Shaping a nanobody against a Cupriavidus DUF2622 protein

The surface this nanobody covers runs from part of a helix, across a short loop and onto neighbouring strands, mixing polar, charged and nonpolar side chains. It belongs to a DUF2622 domain-containing protein from Cupriavidus, and the sequence shown may be just one domain. Every structure and binding effect here is inferred by computation, and none has been observed.

Target: MQYLARITIHNGTYLEYEALHQRMHAIGFVRVIRAANGVRYSLPDATYVGERFEAVAAVQQLVANQAKQAAPMRGTPQVFVCDYNLAAWSGLPVAK

Starting nanobody: QVQLQESGGGSVQAGGSLKLSCAASGRTSDINYMGWFRQAPGQDREFVATISRYGGAMYADSVKGRFTISRDNAKNTGYLQMNSLKPEDTAVYYCAATRDGPSFRESGYDYWGQGTQVTVSS

Predicted structure:
Amino acid sequence: MQYLARITIHNGTYLEYEALHQRMHAIGFVRVIRAANGVRYSLPDATYVGERFEAVAAVQQLVANQAKQAAPMRGTPQVFVCDYNLAAWSGLPVAK
Amino acid sequence: QVQLQESGGGSVQAGGSLKLSCAASGRTSDINYMGWFRQAPGQDREFVATISRYGGAMYADSVKGRFTISRDNAKNTGYLQMNSLKPEDTAVYYCAATRDGPSFRESGYDYWGQGTQVTVSS
């Protein structure tokens, strides 16, 4: 299933968000989405898409664990995960 | 451009093991995920496994516990260790790579090798 994840680390530093990006990448989540025509777009801050076999509750728990490990000295991170079939967007820059 | 070359295919008896390699060359910084697909005659390409440049791996249910994907970023080479092989594992195995997120579909991968044959006899 295809998932979108949105994460906020309260008062997170640049380095903590960089650690988050690498940890999310390790579980199959990236900050780039492809349009049907093949053009790649950069997602907004701390927004990820990924494909996983697990159901949404398990994916949310996996993501929450990665966010906590990226910034263990912060409070509980905000972690939203949903599955999706279709996505639409505007205003996103073309990814390099 | 990225070029991928598989090696290590061959014939083995059921229960045996093989290790496939995938050597990458060219713009290897474009490889975020490296994966393996397989295709038996008359079938679509089937997802087998993929691995992040940071080491996280994902597997199809049919190979979990038997196959292990790995990569050596310094050598730009991926590996698929295949243990407890079954006749159903007989296929051409393709290495694939993508600049973006992993996919269970072949359309999600930007670069492909030419394939290596694996034959498992009963």

Residues are numbered sequentially along each chain, without an antibody numbering scheme. Substitutions are always in the nanobody, whose binding loops are CDR1, CDR2 and CDR3. Each variant is built from and compared with the working design, the best so far, which at first is the starting sequence.

What happens with Y54Q + D100Y + P102R, spanning CDR2 and CDR3?

Result: The variant is far less likely to bind, by the model, and has no reliable pose. In the working design, Y54 rests on the target's Q22 and H25, D100 forms salt bridges with its R34 and R40, and P102 lies against its G28. Removing an acid and adding an arginine near a positive patch is a plausible cause, though the three effects cannot be separated.

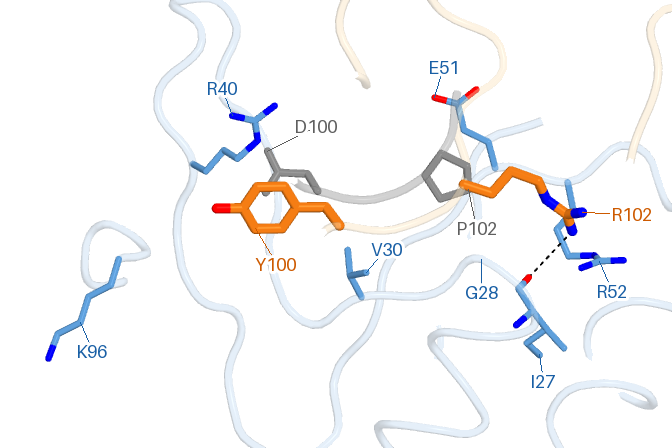
D100Y and P102R with target G28, V30, R40 and E51; old side chains are gray, new ones orange and target residues blue. Dashes in these pictures mark polar contacts in a single prediction; the discussion ignores those that don't recur across predictions.

How does M58N, in CDR2, fare?

Result: The model makes binding less likely. Methionine packs against the target's R52, whereas asparagine only grazes it. A short polar amide is probably a poor partner for the hydrocarbon portion of that arginine.

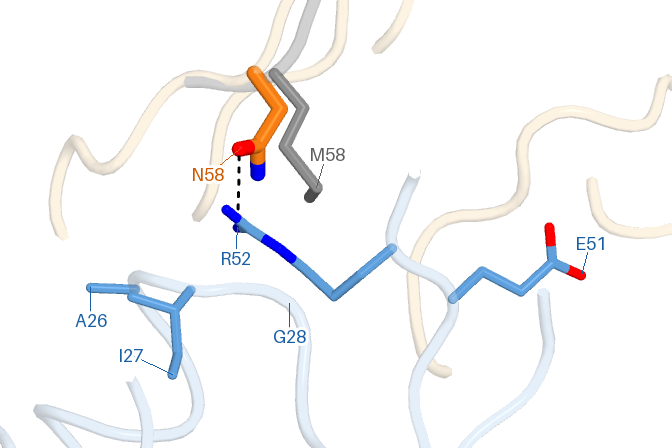
M58N with target I27, G28 and R52.

What follows from S52H in CDR2 + R99G in CDR3?

Result: Binding becomes far less likely by the model, which cannot place the nanobody confidently. S52 normally hydrogen-bonds to the target's H25, where a ring may not fit. R99 sits near the like charge of the target's R40, but also packs on it and hydrogen-bonds to the target's K96 backbone. Glycine would give up these side-chain contacts along with the repulsion.

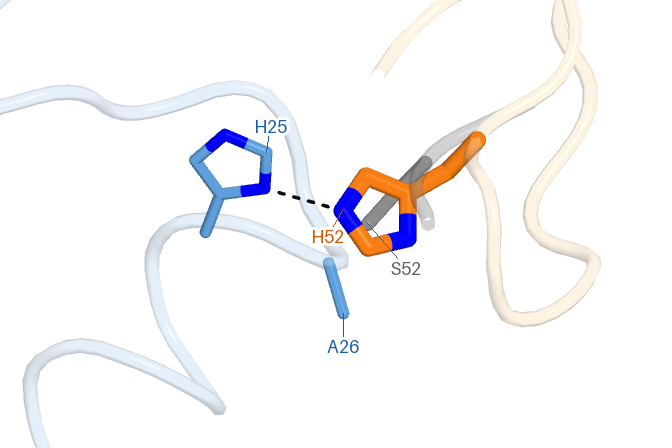
S52H with target H25 and A26.

What does G56D in CDR2 + T98R in CDR3 do?

Result: This pair is predicted to be far less likely to bind, and no dependable pose emerges. G56 only brushes the target's A26, and T98 its R34. Such light contacts explain little, although arginine at 98 might be repelled by R34, and replacing glycine can strain a loop.

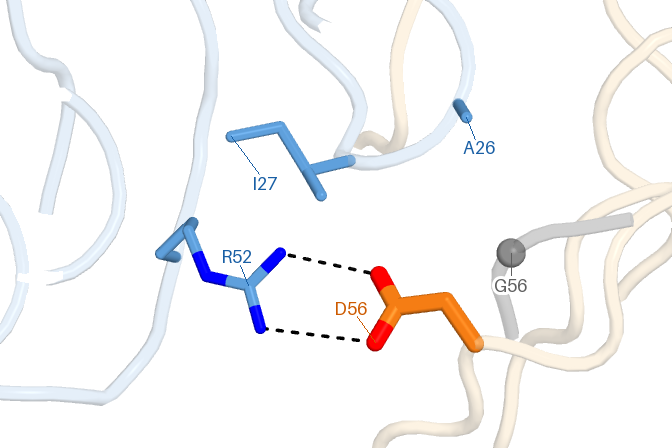
G56D with target A26, I27 and R52.

How about Y54R + R99L, in CDR2 and CDR3?

Result: By the model, the variant is much less likely to bind. It removes the ring that lies on the target's Q22 and H25, and the arginine that reaches the target's K96 backbone. Any relief from repulsion near the target's R40 seems insufficient, but the pose is too uncertain to say more.

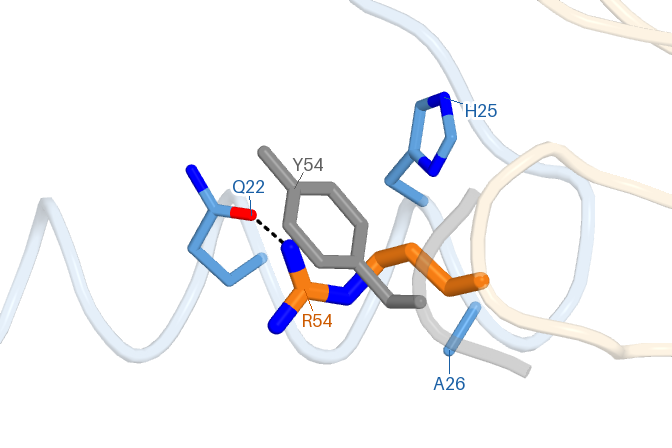
Y54R with target Q22, H25 and A26.

Where does Y54H in CDR2 + P102L in CDR3 lead?

Result: It leads to a design far less likely to bind, by the model. H54 still packs on the target's Q22 and H25, while L102 keeps proline's contact with target G28 and adds target E51. The nanobody's M58 gains the target's F53, and its D100 loses packing on the target's R34. These modest shifts do not explain so large a drop.

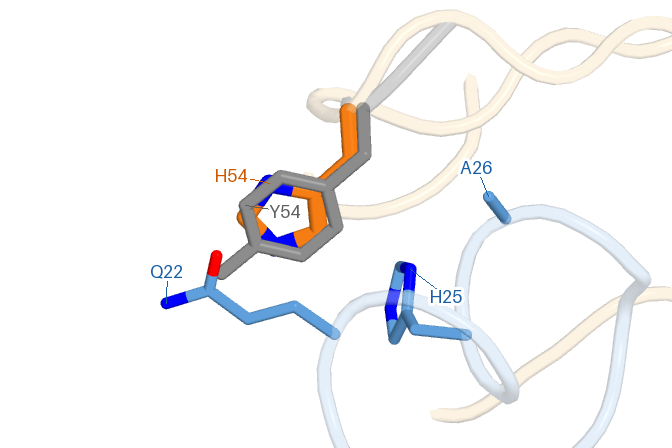
Y54H with target Q22, H25 and A26.

What comes of Y33H + G56I + F104Y, one in each CDR?

Result: The model finds binding far less likely and settles on no clear pose. Y33 ordinarily hydrogen-bonds to both the side chain and backbone of the target's H25 and packs on its H25, G28 and V30. F104 lies across the target's E51, R52 and F53. Histidine's shorter reach, the extra hydroxyl at 104 or new bulk at 56, beside the target's A26, could each be responsible.

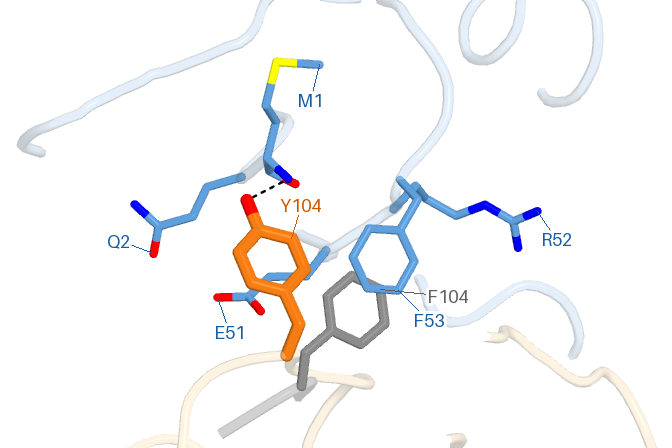
F104Y with target E51, R52 and F53.

What is the effect of D110N, in CDR3?

Result: The variant is about as likely to bind as before, by the model, and is not adopted. The salt bridge from D110 to the target's R34 fades to a faint contact. D100 also loses packing on R34, while M58 gains the target's G28. The D110 bridge appears dispensable, perhaps because D100 already offers that arginine a negative charge.

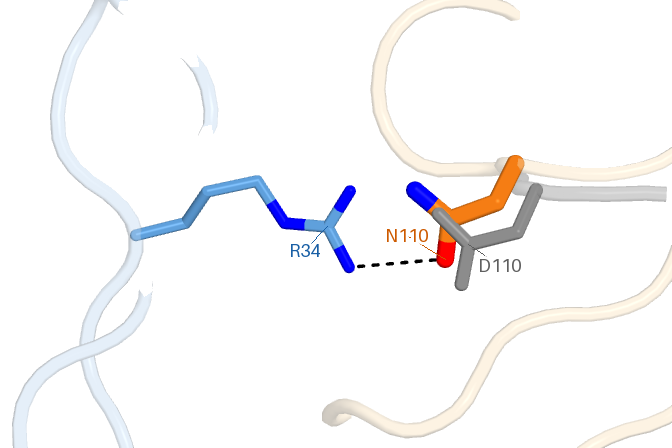
D110N with target R34.

And D100E, also in CDR3?

Result: Predicted binding becomes far less likely. Glutamate packs on the target's R34 and R40 and forms salt bridges with both, just as aspartate does, so the contacts do not account for the loss. One inference is that the extra methylene fits this site poorly, making length matter as well as charge.

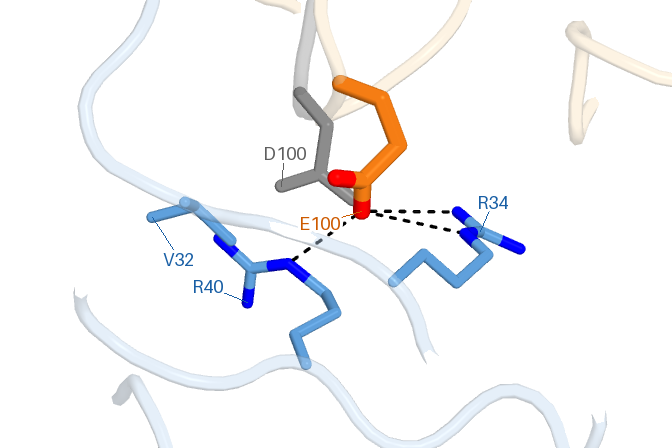
D100E with target V32, R34 and R40.

How does the model treat Y54S in CDR2 with D100Q + G101E in CDR3?

Result: It judges the variant far less likely to bind and offers no trustworthy pose. Serine removes the ring next to the target's H25, and glutamine cannot form salt bridges with the target's R34 and R40. An acid at 101, where glycine just skims the target's V30, does not rescue the combination.

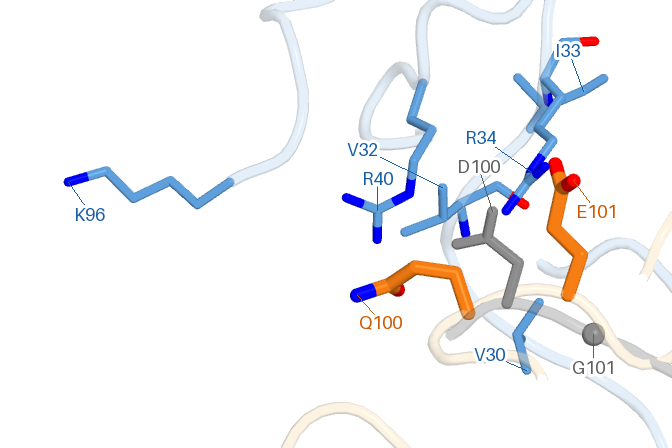
D100Q and G101E, laid onto the earlier design's pose, with target V30, R34 and R40.

What happens when CDR2 takes Y54M + Y59H?

Result: This variant is much less likely to bind, by the model, and its placement is uncertain. Y59 hardly meets the target's F53, whereas Y54 packs on its Q22 and H25. Suspicion therefore falls on losing the flat ring at 54, though Y59 could matter to the nanobody's own structure.

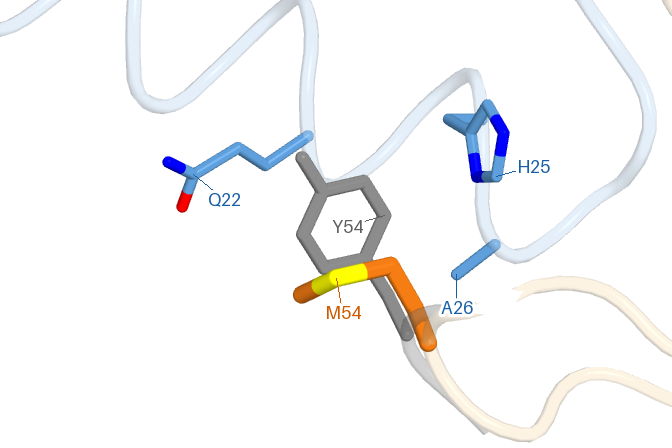
Y54M with target Q22, H25 and A26.

What about Y33E in CDR1 + R53I in CDR2?

Result: The model rates binding as far less likely, without a credible pose. The nanobody's R53 makes only glancing contact with the target's H25, while Y33 hydrogen-bonds to that histidine and covers the target's G28 and V30. Putting a charge on this largely nonpolar spot is the likelier culprit.

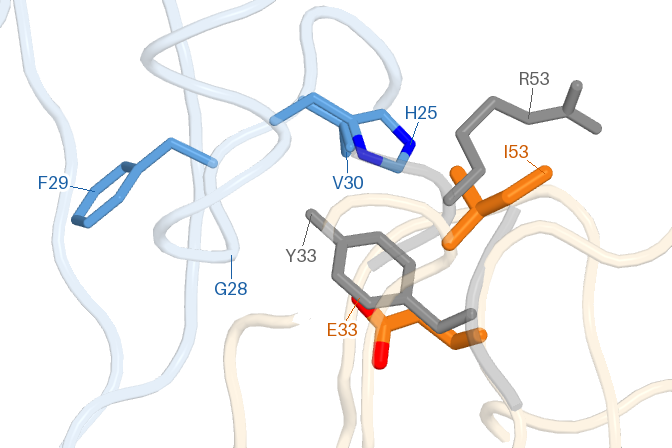
Y33E and R53I with target H25, G28 and V30.

How does CDR2 respond to M58Y?

Result: With this one substitution, the nanobody is far less likely to bind, by the model. Methionine's packing on the target's R52 gives way to no definite pose at all. Together with M58N, this suggests a site suited to a moderately sized nonpolar chain, with little room for a broad ring.

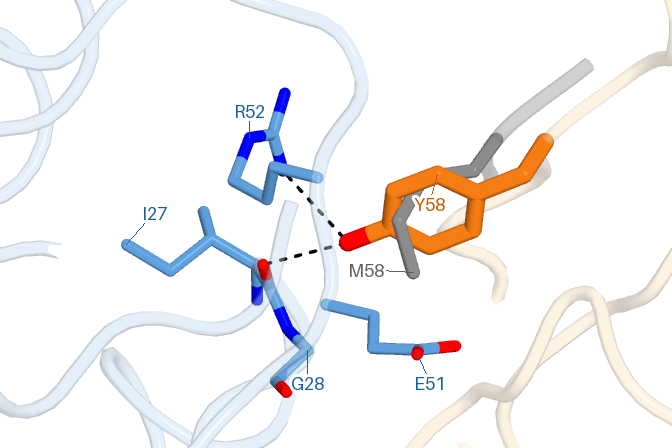
M58Y with target I27, G28 and R52.

What does N32Q, in CDR1, bring?

Result: The variant is more likely to bind, by the model, and becomes the working design. Asparagine packs against the target's H25, whereas glutamine hydrogen-bonds to it, presumably because the longer chain brings its amide within reach. The nanobody's D100 also gains packing on the target's V32.

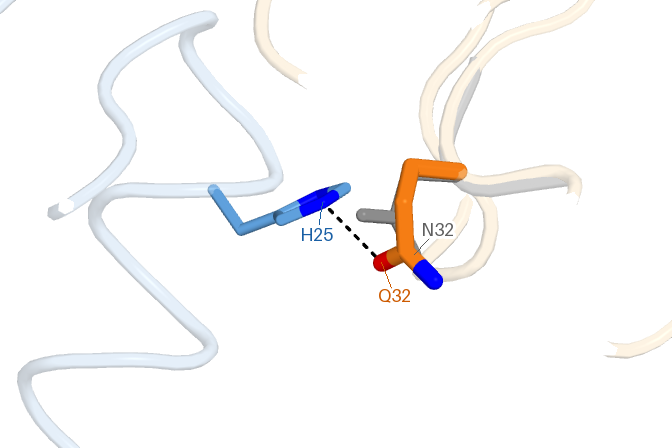
N32Q with target H25.

What follows from R53I in CDR2 + P102S in CDR3?

Result: By the model, binding is more likely, so both substitutions are carried forward. I53 only brushes the target's H25, as arginine did, and S102 lightly meets the target's G28 and E51 where proline packed on G28. Elsewhere, M58 gains the target's I27 and G28, R105 forms a salt bridge with the target's E51, and D100 loses packing on the target's R34. The benefit may be indirect, and neither substitution can claim it alone. Still, R53I is evidently tolerable, which points to Y33E in the earlier pairing.

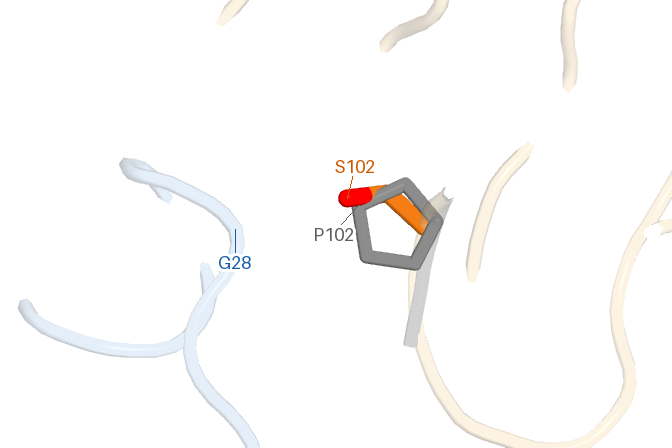
P102S with target G28.

How does S102K + D110E, both in CDR3, compare?

Result: It is less likely to bind, by the model, and is set aside. K102 hydrogen-bonds to the target's Q2 and Y84 and packs on its Q2 and E51. E110 keeps the salt bridge to the target's R34 and adds packing there, and R105 now packs on target E51. However, Q32 and Y33 each lose a hydrogen bond to the target's H25, and S103 loses one to target E51. The new contacts seem to cost more valuable ones.

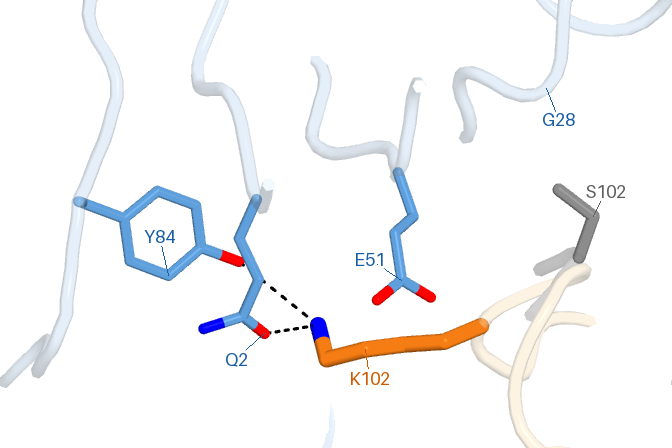
S102K with target Q2, G28, E51 and Y84.

What does T98S do in CDR3?

Result: The model makes this variant less likely to bind, so threonine stays. T98 has no consistent target contact in the working design. Serine grazes the target's R34, and S102 gains a hydrogen bond to the target's G28 backbone. Neither explains the decline; threonine's branched side chain may help support the loop.

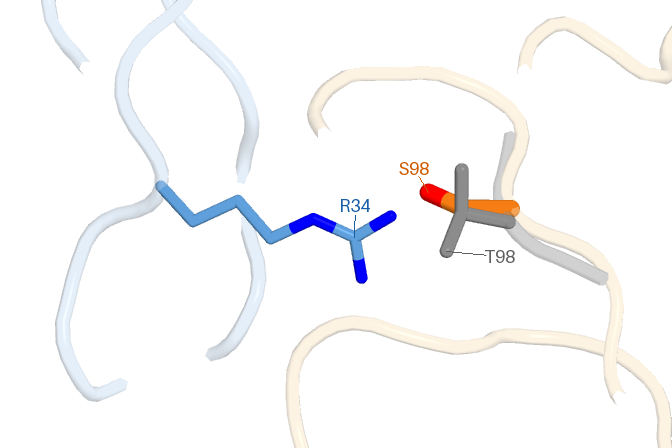
T98S with target R34.

What comes of M58I in CDR2 with S102P + Y109W in CDR3?

Result: The combination is more likely to bind, by the model, and is kept. I58 retains packing on the target's R52, trading its I27 and G28 for its F53. The restored P102 packs on target G28, and D100 regains packing on target R34. W109, like the tyrosine before it, makes no consistent target contact. Better nonpolar fit and a stiffer loop are both plausible, but no variant isolates either.

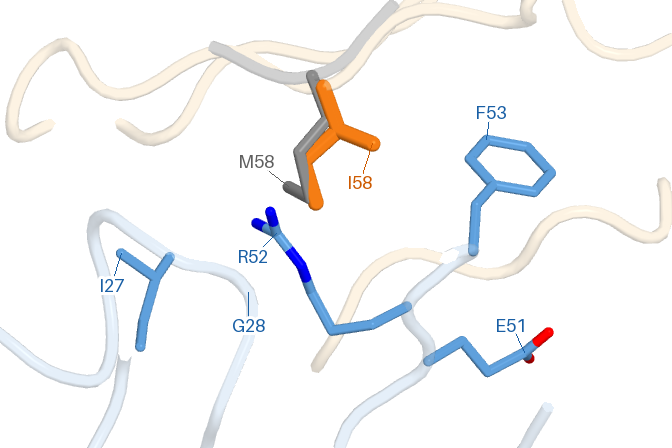
M58I with target I27, G28, R52 and F53.

This variant is the best overall. It differs from the start by N32Q + R53I + M58I + Y109W, has a confidently predicted interface and is far more likely to bind, by the model.

Final nanobody: QVQLQESGGGSVQAGGSLKLSCAASGRTSDIQYMGWFRQAPGQDREFVATISIYGGAIYADSVKGRFTISRDNAKNTGYLQMNSLKPEDTAVYYCAATRDGPSFRESGWDYWGQGTQVTVSS

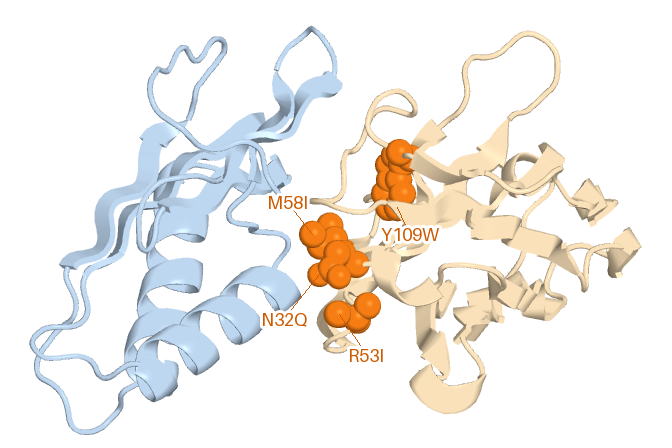
The final complex, with the target pale blue, the nanobody pale orange and side chains that differ from the start as orange spheres.

What does this target want? Around its H25, the predictions favor hydrogen-bonding partners, the nanobody's Q32, Y33 and S52, with the ring of Y54 packed alongside. At its R34 and R40, they favor the short acid D100, while the charge at nanobody position 110 seems optional. Along its E51, R52 and F53, they favor a hydrogen bond from S103 and nonpolar packing from F104, framework F47 and isoleucine or methionine at 58. Over its G28, they accept a compact proline or serine at 102.

The predictions argue against glutamate at 100, asparagine or tyrosine at 58, serine at 98, and new contacts gained at the expense of the hydrogen bonds to the target's H25. They also favor leaving Y33, S52, Y54, R99 and F104 in place, although those residues were only ever changed in combination with others.